# Fitting an antibody to the helices and loops of CutA

How can an antibody cover exposed aromatic rings while also satisfying the charged groups beside them? This site on CutA, a bacterial divalent-cation tolerance protein, poses that problem. Burying a ring is generally favorable, but burying a carboxylate without a partner is costly.

The target sequence is: MSKNNQYGIVMTTTDSQDEAARLAQGLVEQKLAACVQILNITSYYAWEGKIENSPEYLMLIKTNQGCYDDVEQFLTQHHSYDVPEIVQAPIQRGLPAYLQWIDENTR

The starting antibody Fv is: VH: QVQLQQSGPEVVKPGASVKMSCKASGYTFTDYFMHWVRQKPGQGLDWIGYILIAAGITDYDEKFKGKATLTSDTSTSTAYMELSSLRSEDTAVYYCARSAGFPHRRNPFDYWGQGTLVTVSS VL: DIVMTQSPDSLAVSLGERVTMNCKSSQSDDPYLLLEGLLAWYQQKPGQSPKLLIYWASTRHSGVPDRFSGSGSGTDFTLTISSVQAEDVAVYYCQQKLPTVTFGGGTKLEIK

All structures and binding outcomes here are computed, not measured. Numbering runs sequentially along each chain. Antibody residues carry VH or VL, and unlabeled residues belong to CutA. Each trial mutates the best design so far and is compared with it; only improvements carry forward.

## The aromatic contacts

Trial 1 changes VH F to V at position 33, A to S at 100, G to D at 101 and F to G at 102. Relative to the starting design, the predicted interaction is weaker. Both phenylalanines originally rest against V83, and VH A100 against W47. The variant cannot be placed reliably, so lost hydrophobic cover is only a plausible cause.

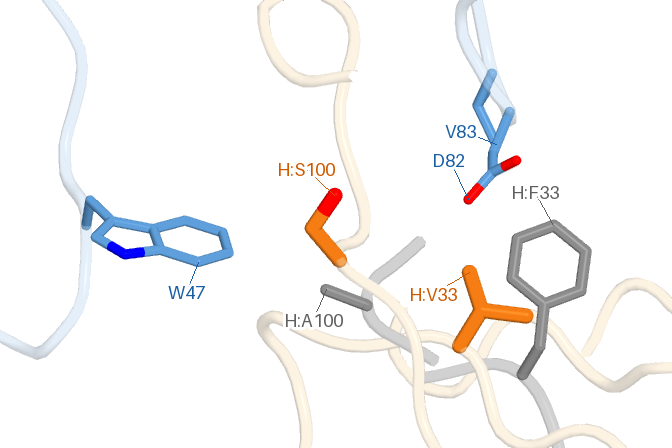
VH A100S and F33V near W47, D82 and V83, with old side chains gray, new ones orange and target residues blue. Dashes in these pictures mark polar contacts in a single prediction; some don't hold up in repeat predictions, and the text doesn't count them.

Trial 2 changes VH G to F at position 101 and VL Y to H at 32. This variant is predicted to bind more loosely. VL Y32 lies against G26, F74 and H78 and hydrogen-bonds to E29, a reach histidine may lack. Phenylalanine could also crowd the space near V83, but no dependable pose emerges to check either idea.

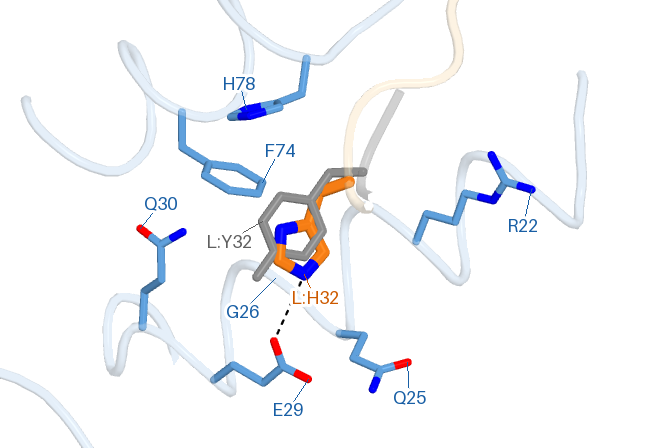
VL Y32H near G26, E29, F74 and H78.

Trial 3 changes VH F to Y at position 102 and R to D at 106, with VL P to L at 31 and Y to S at 32. These mutations leave a much weaker predicted binder. Its pose is unresolved, but aspartate would put a like charge where VH R106 forms a salt bridge with D15, and serine cannot replace the VL Y32 ring.

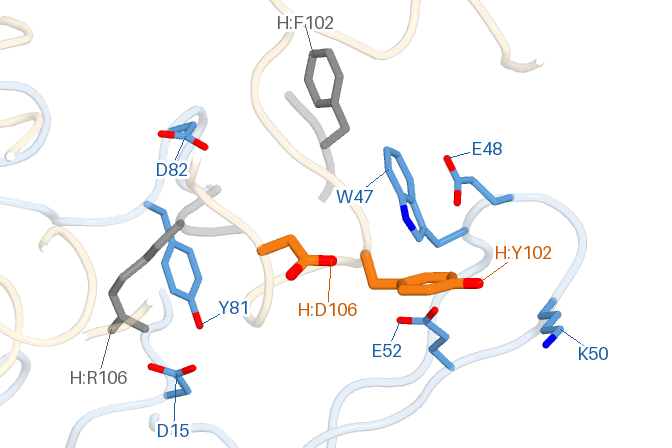
VH R106D and F102Y, overlaid on the earlier pose, near D15, W47 and D82.

## CDR-H3 and the light-chain loops

Trial 4 changes VH P to I at position 103 and VL L to D at 34. The pair strengthens predicted binding. VH I103 contacts V83, whereas the proline met Y45. VL D34 trades leucine's contact with D18 for a salt bridge to R22, which seems a better match for this charged patch. Either mutation could be responsible, and both carry forward.

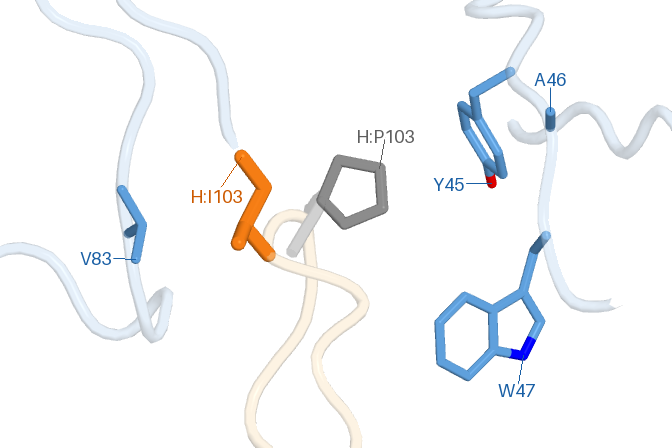
VH P103I near Y45, W47 and V83.

Trial 5 changes VL Y to N at position 32 and L to A at 98. Relative to the best design so far, the modelled interaction is weaker. VL N32 still touches F74 and H78 but loses G26, Q30 and the hydrogen bond to E29. VL A98 gives up leucine's contact with Q77 and H78, and the antibody shifts. The shorter side chains apparently cover these helices less well.

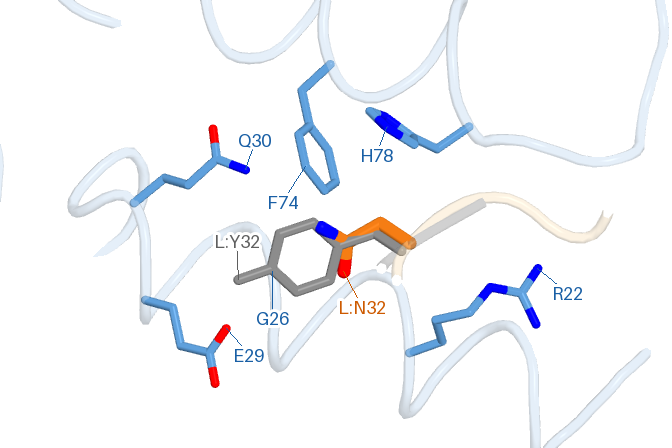
VL Y32N near G26, E29, Q30, F74 and H78.

Trial 6 changes VH F to V at position 102 and R to T at 105. The variant is expected to bind about as tightly as the best design so far. VH V102 keeps W47 but releases Y45, which VH H104 picks up. VH T105 retains the backbone hydrogen bond to D82, which needs no particular side chain. Neither mutation is kept.

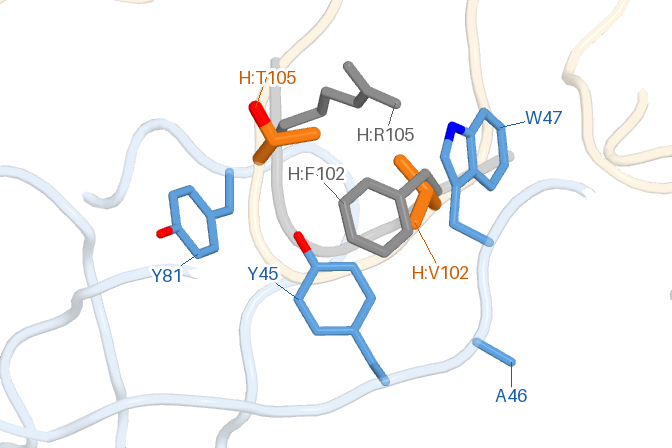
VH R105T and F102V near Y45, W47 and Y81.

Trial 7 changes VH F to L at position 102 and R to Y at 105, with VL Y to N at 32 and L to H at 98. The result is a far weaker predicted binder. No reliable pose is found. Since both VH positions tolerated substitution in trial 6, suspicion falls on the VL pair, which contacted the helices, though a bulky VH Y105 could also interfere.

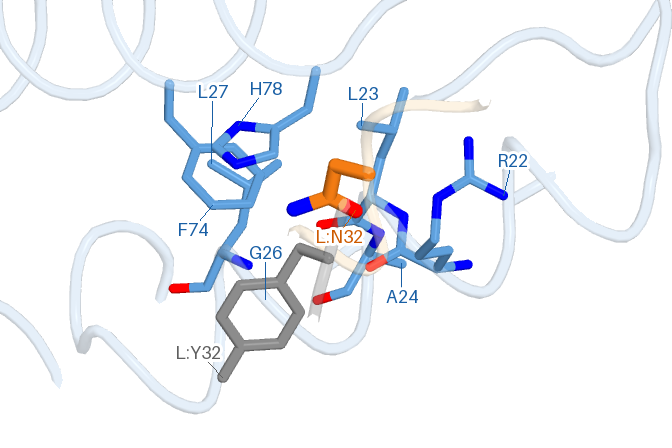
VL Y32N, overlaid on the earlier pose, near R22, G26, F74 and H78.

Trial 8 changes VH G to L at position 101, H to Y at 104 and R to Q at 106, with VL L to Q at 33. Together they sharply weaken predicted binding. Neutral glutamine cannot reproduce the salt bridges from VH R106 to D15 and E19. VH H104 had met Y81, and VL L33 had met H78; with the new placement uncertain, blame cannot be assigned.

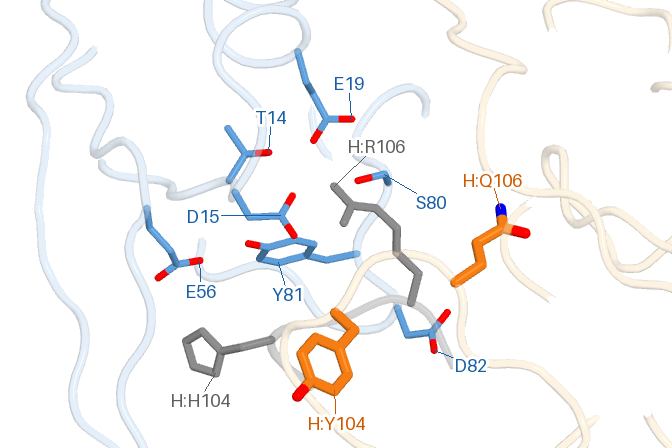
VH R106Q and H104Y near D15, E19, S80 and Y81.

Trial 9 changes VH F to P at position 102 and I to P at 103. Compared with the best design so far, the predicted interaction is stronger. VH P102 keeps W47 while leaving Y45. The restored VH P103 touches W47 and V83, and the loop gains backbone hydrogen bonds to D82 and V83. Adjacent prolines may stiffen it in a useful shape. Both are kept, although VL D34 loses its salt bridge.

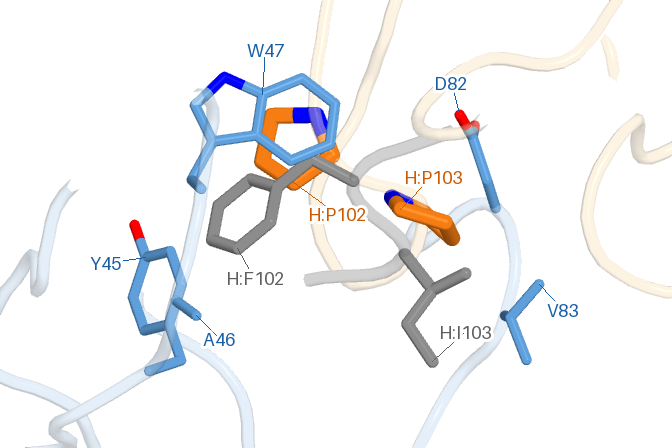
VH I103P and F102P near Y45, W47, D82 and V83.

Trial 10 changes VH A to M at position 100 and N to H at 107, with VL L to Q at 98 and T to I at 100. This variant is predicted to bind more tightly. VH M100 reaches W47, which alanine no longer touched consistently. VL Q98 replaces leucine's packing with hydrogen bonds to the backbone of T76 and Q77. These gains may outweigh the lost VH N107 hydrogen bond to D82, while VL I100 makes no lasting contact. All four carry forward, and VH R106 now faces D82 instead of D15 and E19.

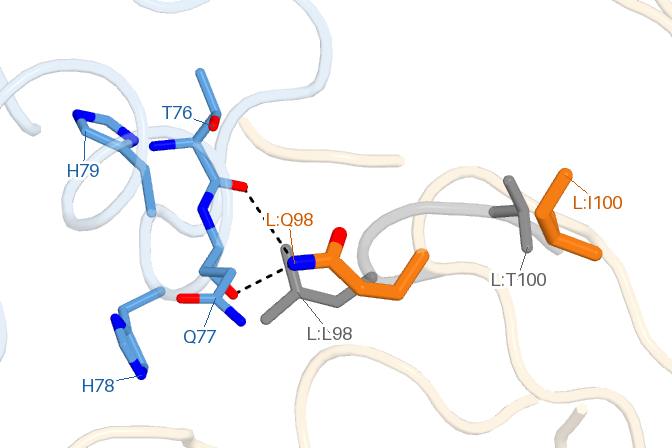
VL L98Q and T100I near T76, Q77 and H78.

## Around E48 and the H79–D82 loop

Trial 11 changes VH D to W at position 31, with VL D to E at 30, P to Q at 31 and D to R at 34. These mutations leave a much weaker predicted binder. VH D31 had touched W47 and hydrogen-bonded to the E48 backbone, and VL D30 had bonded to H78. Tryptophan may not fit, and VL R34 could repel R22, but there is no trustworthy pose to confirm this.

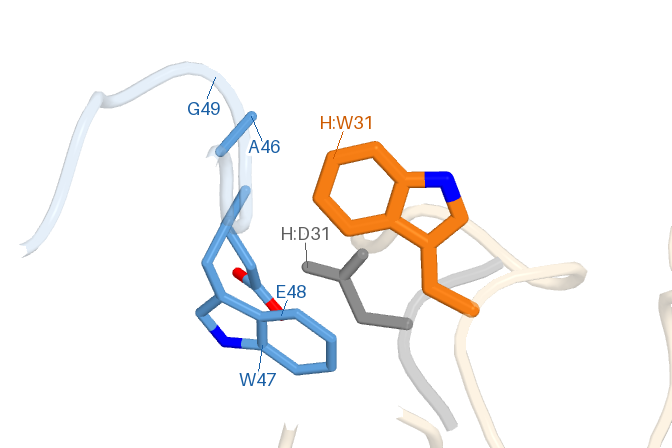
VH D31W near W47, E48 and G49.

Trial 12 changes VH T to P at position 28, L to F at 52 and R to T at 106, with VL D to M at 30. The set greatly weakens predicted binding. VH P28 loses threonine's hydrogen bonds to E48, and VH F52 finds no consistent partner. VH T106 hydrogen-bonds to D82 but cannot form arginine's salt bridge. VL M30 exchanges a hydrogen bond to H78 for packing. The lost polar pairings probably add up.

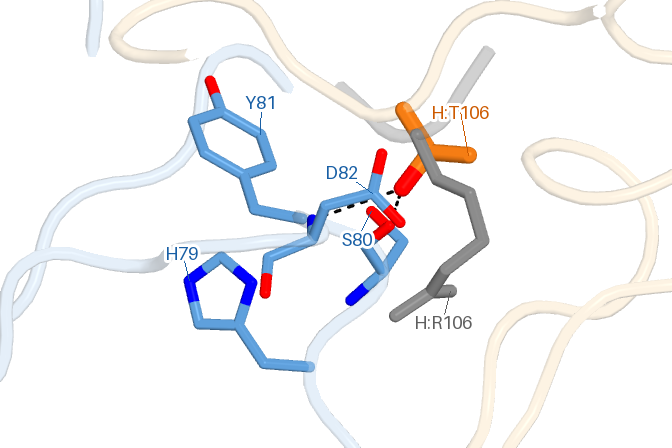
VH R106T near H79, S80, Y81 and D82.

Trial 13 changes VH T to K at position 28 and R to L at 106. Relative to the best design so far, the computed interaction is far weaker. VH K28 keeps the backbone hydrogen bond to E48 but loses the side-chain one and forms no salt bridge. VH L106 still touches D82 without balancing its charge, and drops the bonds to the H79 and Y81 backbone. Filling the space seems insufficient here.

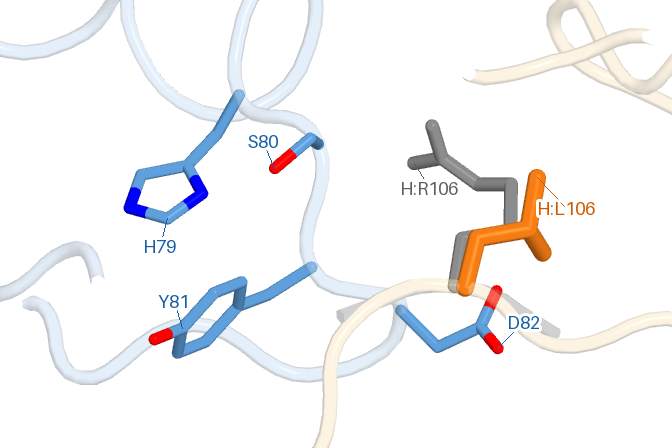
VH R106L near H79, S80, Y81 and D82.

Trial 14 changes VH D to V at position 31 and R to N at 106, with VL D to N at 30 and D to K at 34. The variant is expected to bind much more loosely. It cannot be positioned with confidence. Asparagine lacks the length and charge with which VH R106 engages D82, valine offers no side-chain hydrogen bond to E48, and lysine would sit near R22.

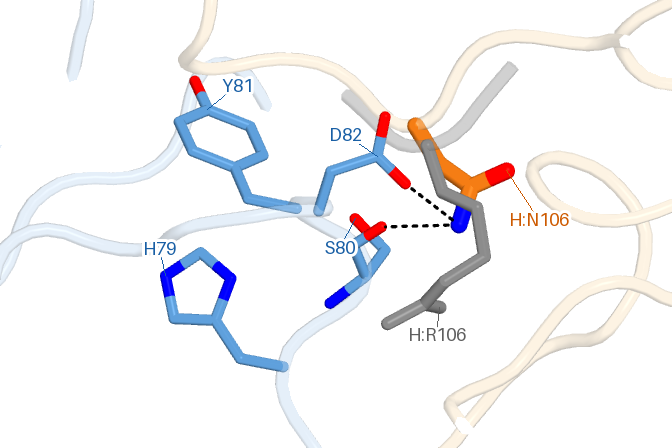
VH R106N near H79, S80, Y81 and D82.

Trial 15 changes VH D to G at position 31 and L to S at 52. The pair leaves a far weaker predicted binder. VH G31 only grazes W47 and loses the bond to the E48 backbone, while VH S52 gives up a faint contact with V83. Removing the like charge beside E48 apparently does not repay these losses.

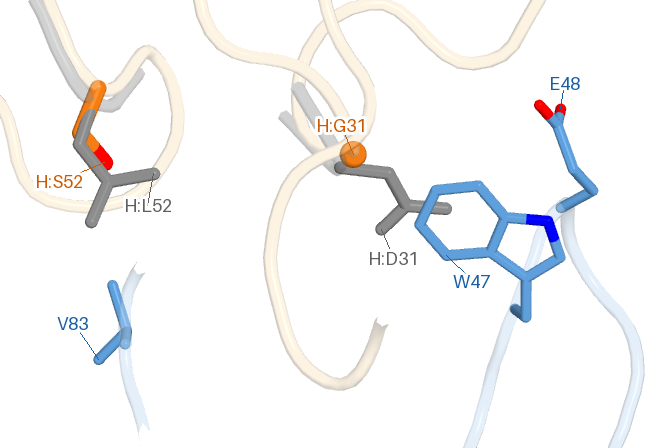
VH D31G and L52S near W47, E48 and V83.

## CDR-H3 beside Y45 and Y81

Trial 16 changes VH P to Y at position 103 and H to S at 104, with VL D to Y at 34 and Q to S at 98. These mutations markedly weaken predicted binding. VH P103, which now lies against Y45, and VH H104, against W47, give way to residues that hardly reach the target. VL S98 loses the bonds to T76 and Q77. New contacts from VL Y34 to S16, E19 and R22 seem unable to compensate.

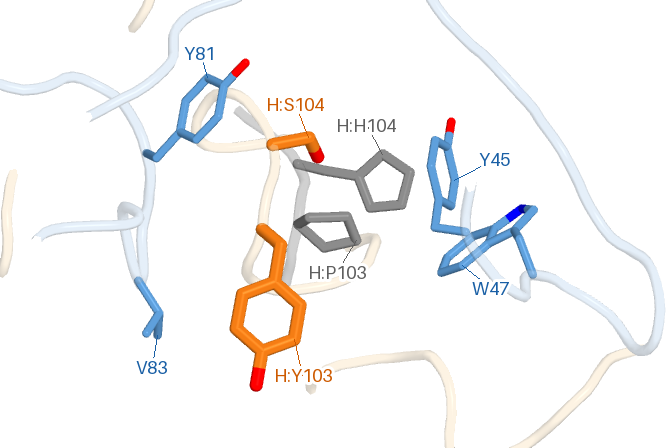
VH H104S and P103Y near Y45, W47, Y81 and V83.

Trial 17 changes VH P to M at position 103 and R to T at 105. Against the best design so far, the predicted interaction is much weaker. VH M103 keeps Y45 but may loosen the loop. Unlike in trial 6, VH R105 now has a salt bridge with D15 to lose. VH R106 takes over that bridge and abandons its bonds to the H79–Y81 backbone, suggesting that a mutation's cost depends on its neighbors.

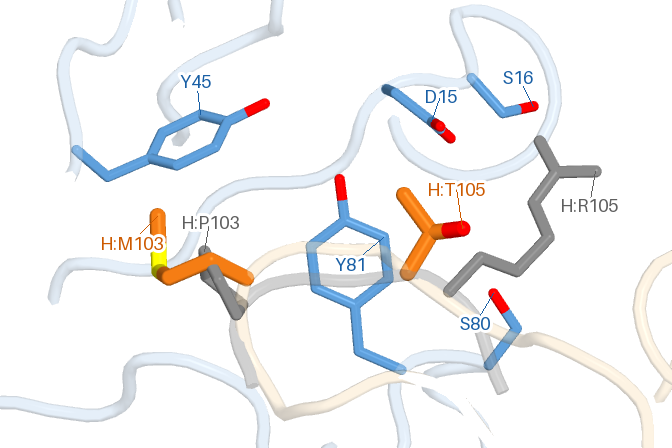
VH R105T and P103M near D15, Y45, S80 and Y81.

## What the site asks of a binder

The best design overall comes from trial 10. It carries VH M100, P102 and H107 with VL D34, Q98 and I100, and is predicted to bind far better than the start, with moderate confidence in its interface.

Its sequence is: VH: QVQLQQSGPEVVKPGASVKMSCKASGYTFTDYFMHWVRQKPGQGLDWIGYILIAAGITDYDEKFKGKATLTSDTSTSTAYMELSSLRSEDTAVYYCARSMGPPHRRHPFDYWGQGTLVTVSS VL: DIVMTQSPDSLAVSLGERVTMNCKSSQSDDPYLDLEGLLAWYQQKPGQSPKLLIYWASTRHSGVPDRFSGSGSGTDFTLTISSVQAEDVAVYYCQQKQPIVTFGGGTKLEIK

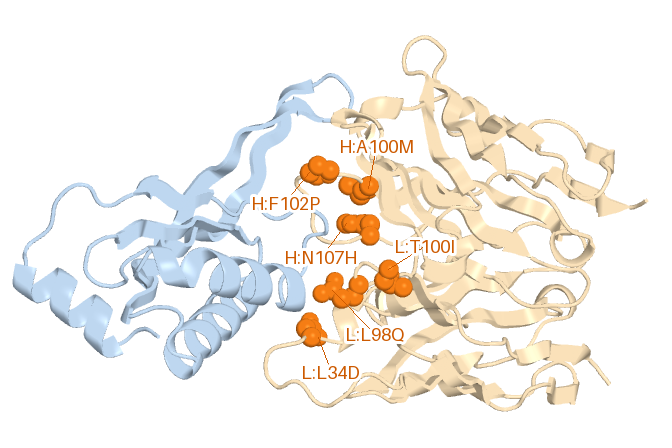
The final complex, with CutA pale blue, the antibody pale orange and side chains changed from the start as orange spheres.

Because mutations came in groups, individual preferences remain inferences. The predictions favor covering W47 with VH Y32, M100 and H104, while prolines at VH 102 and 103 meet V83 and Y45. They favor positive side chains for the acidic patch: VH R106 and VL K97 at D82, and VH R105 at D15. Small polar residues, VH T28 and D31, suit E48. Along the helices, VL Y32 supplies both a ring and a hydrogen bond to E29, while VL D30 and Q98 bond to H78 and the backbone just before it.

The predictions argue against replacing VH R106, VH D31 or VL Y32, enlarging VH G101, or placing a positive charge at VL 34 beside R22. Every variant containing one of those mutations is predicted to bind more weakly.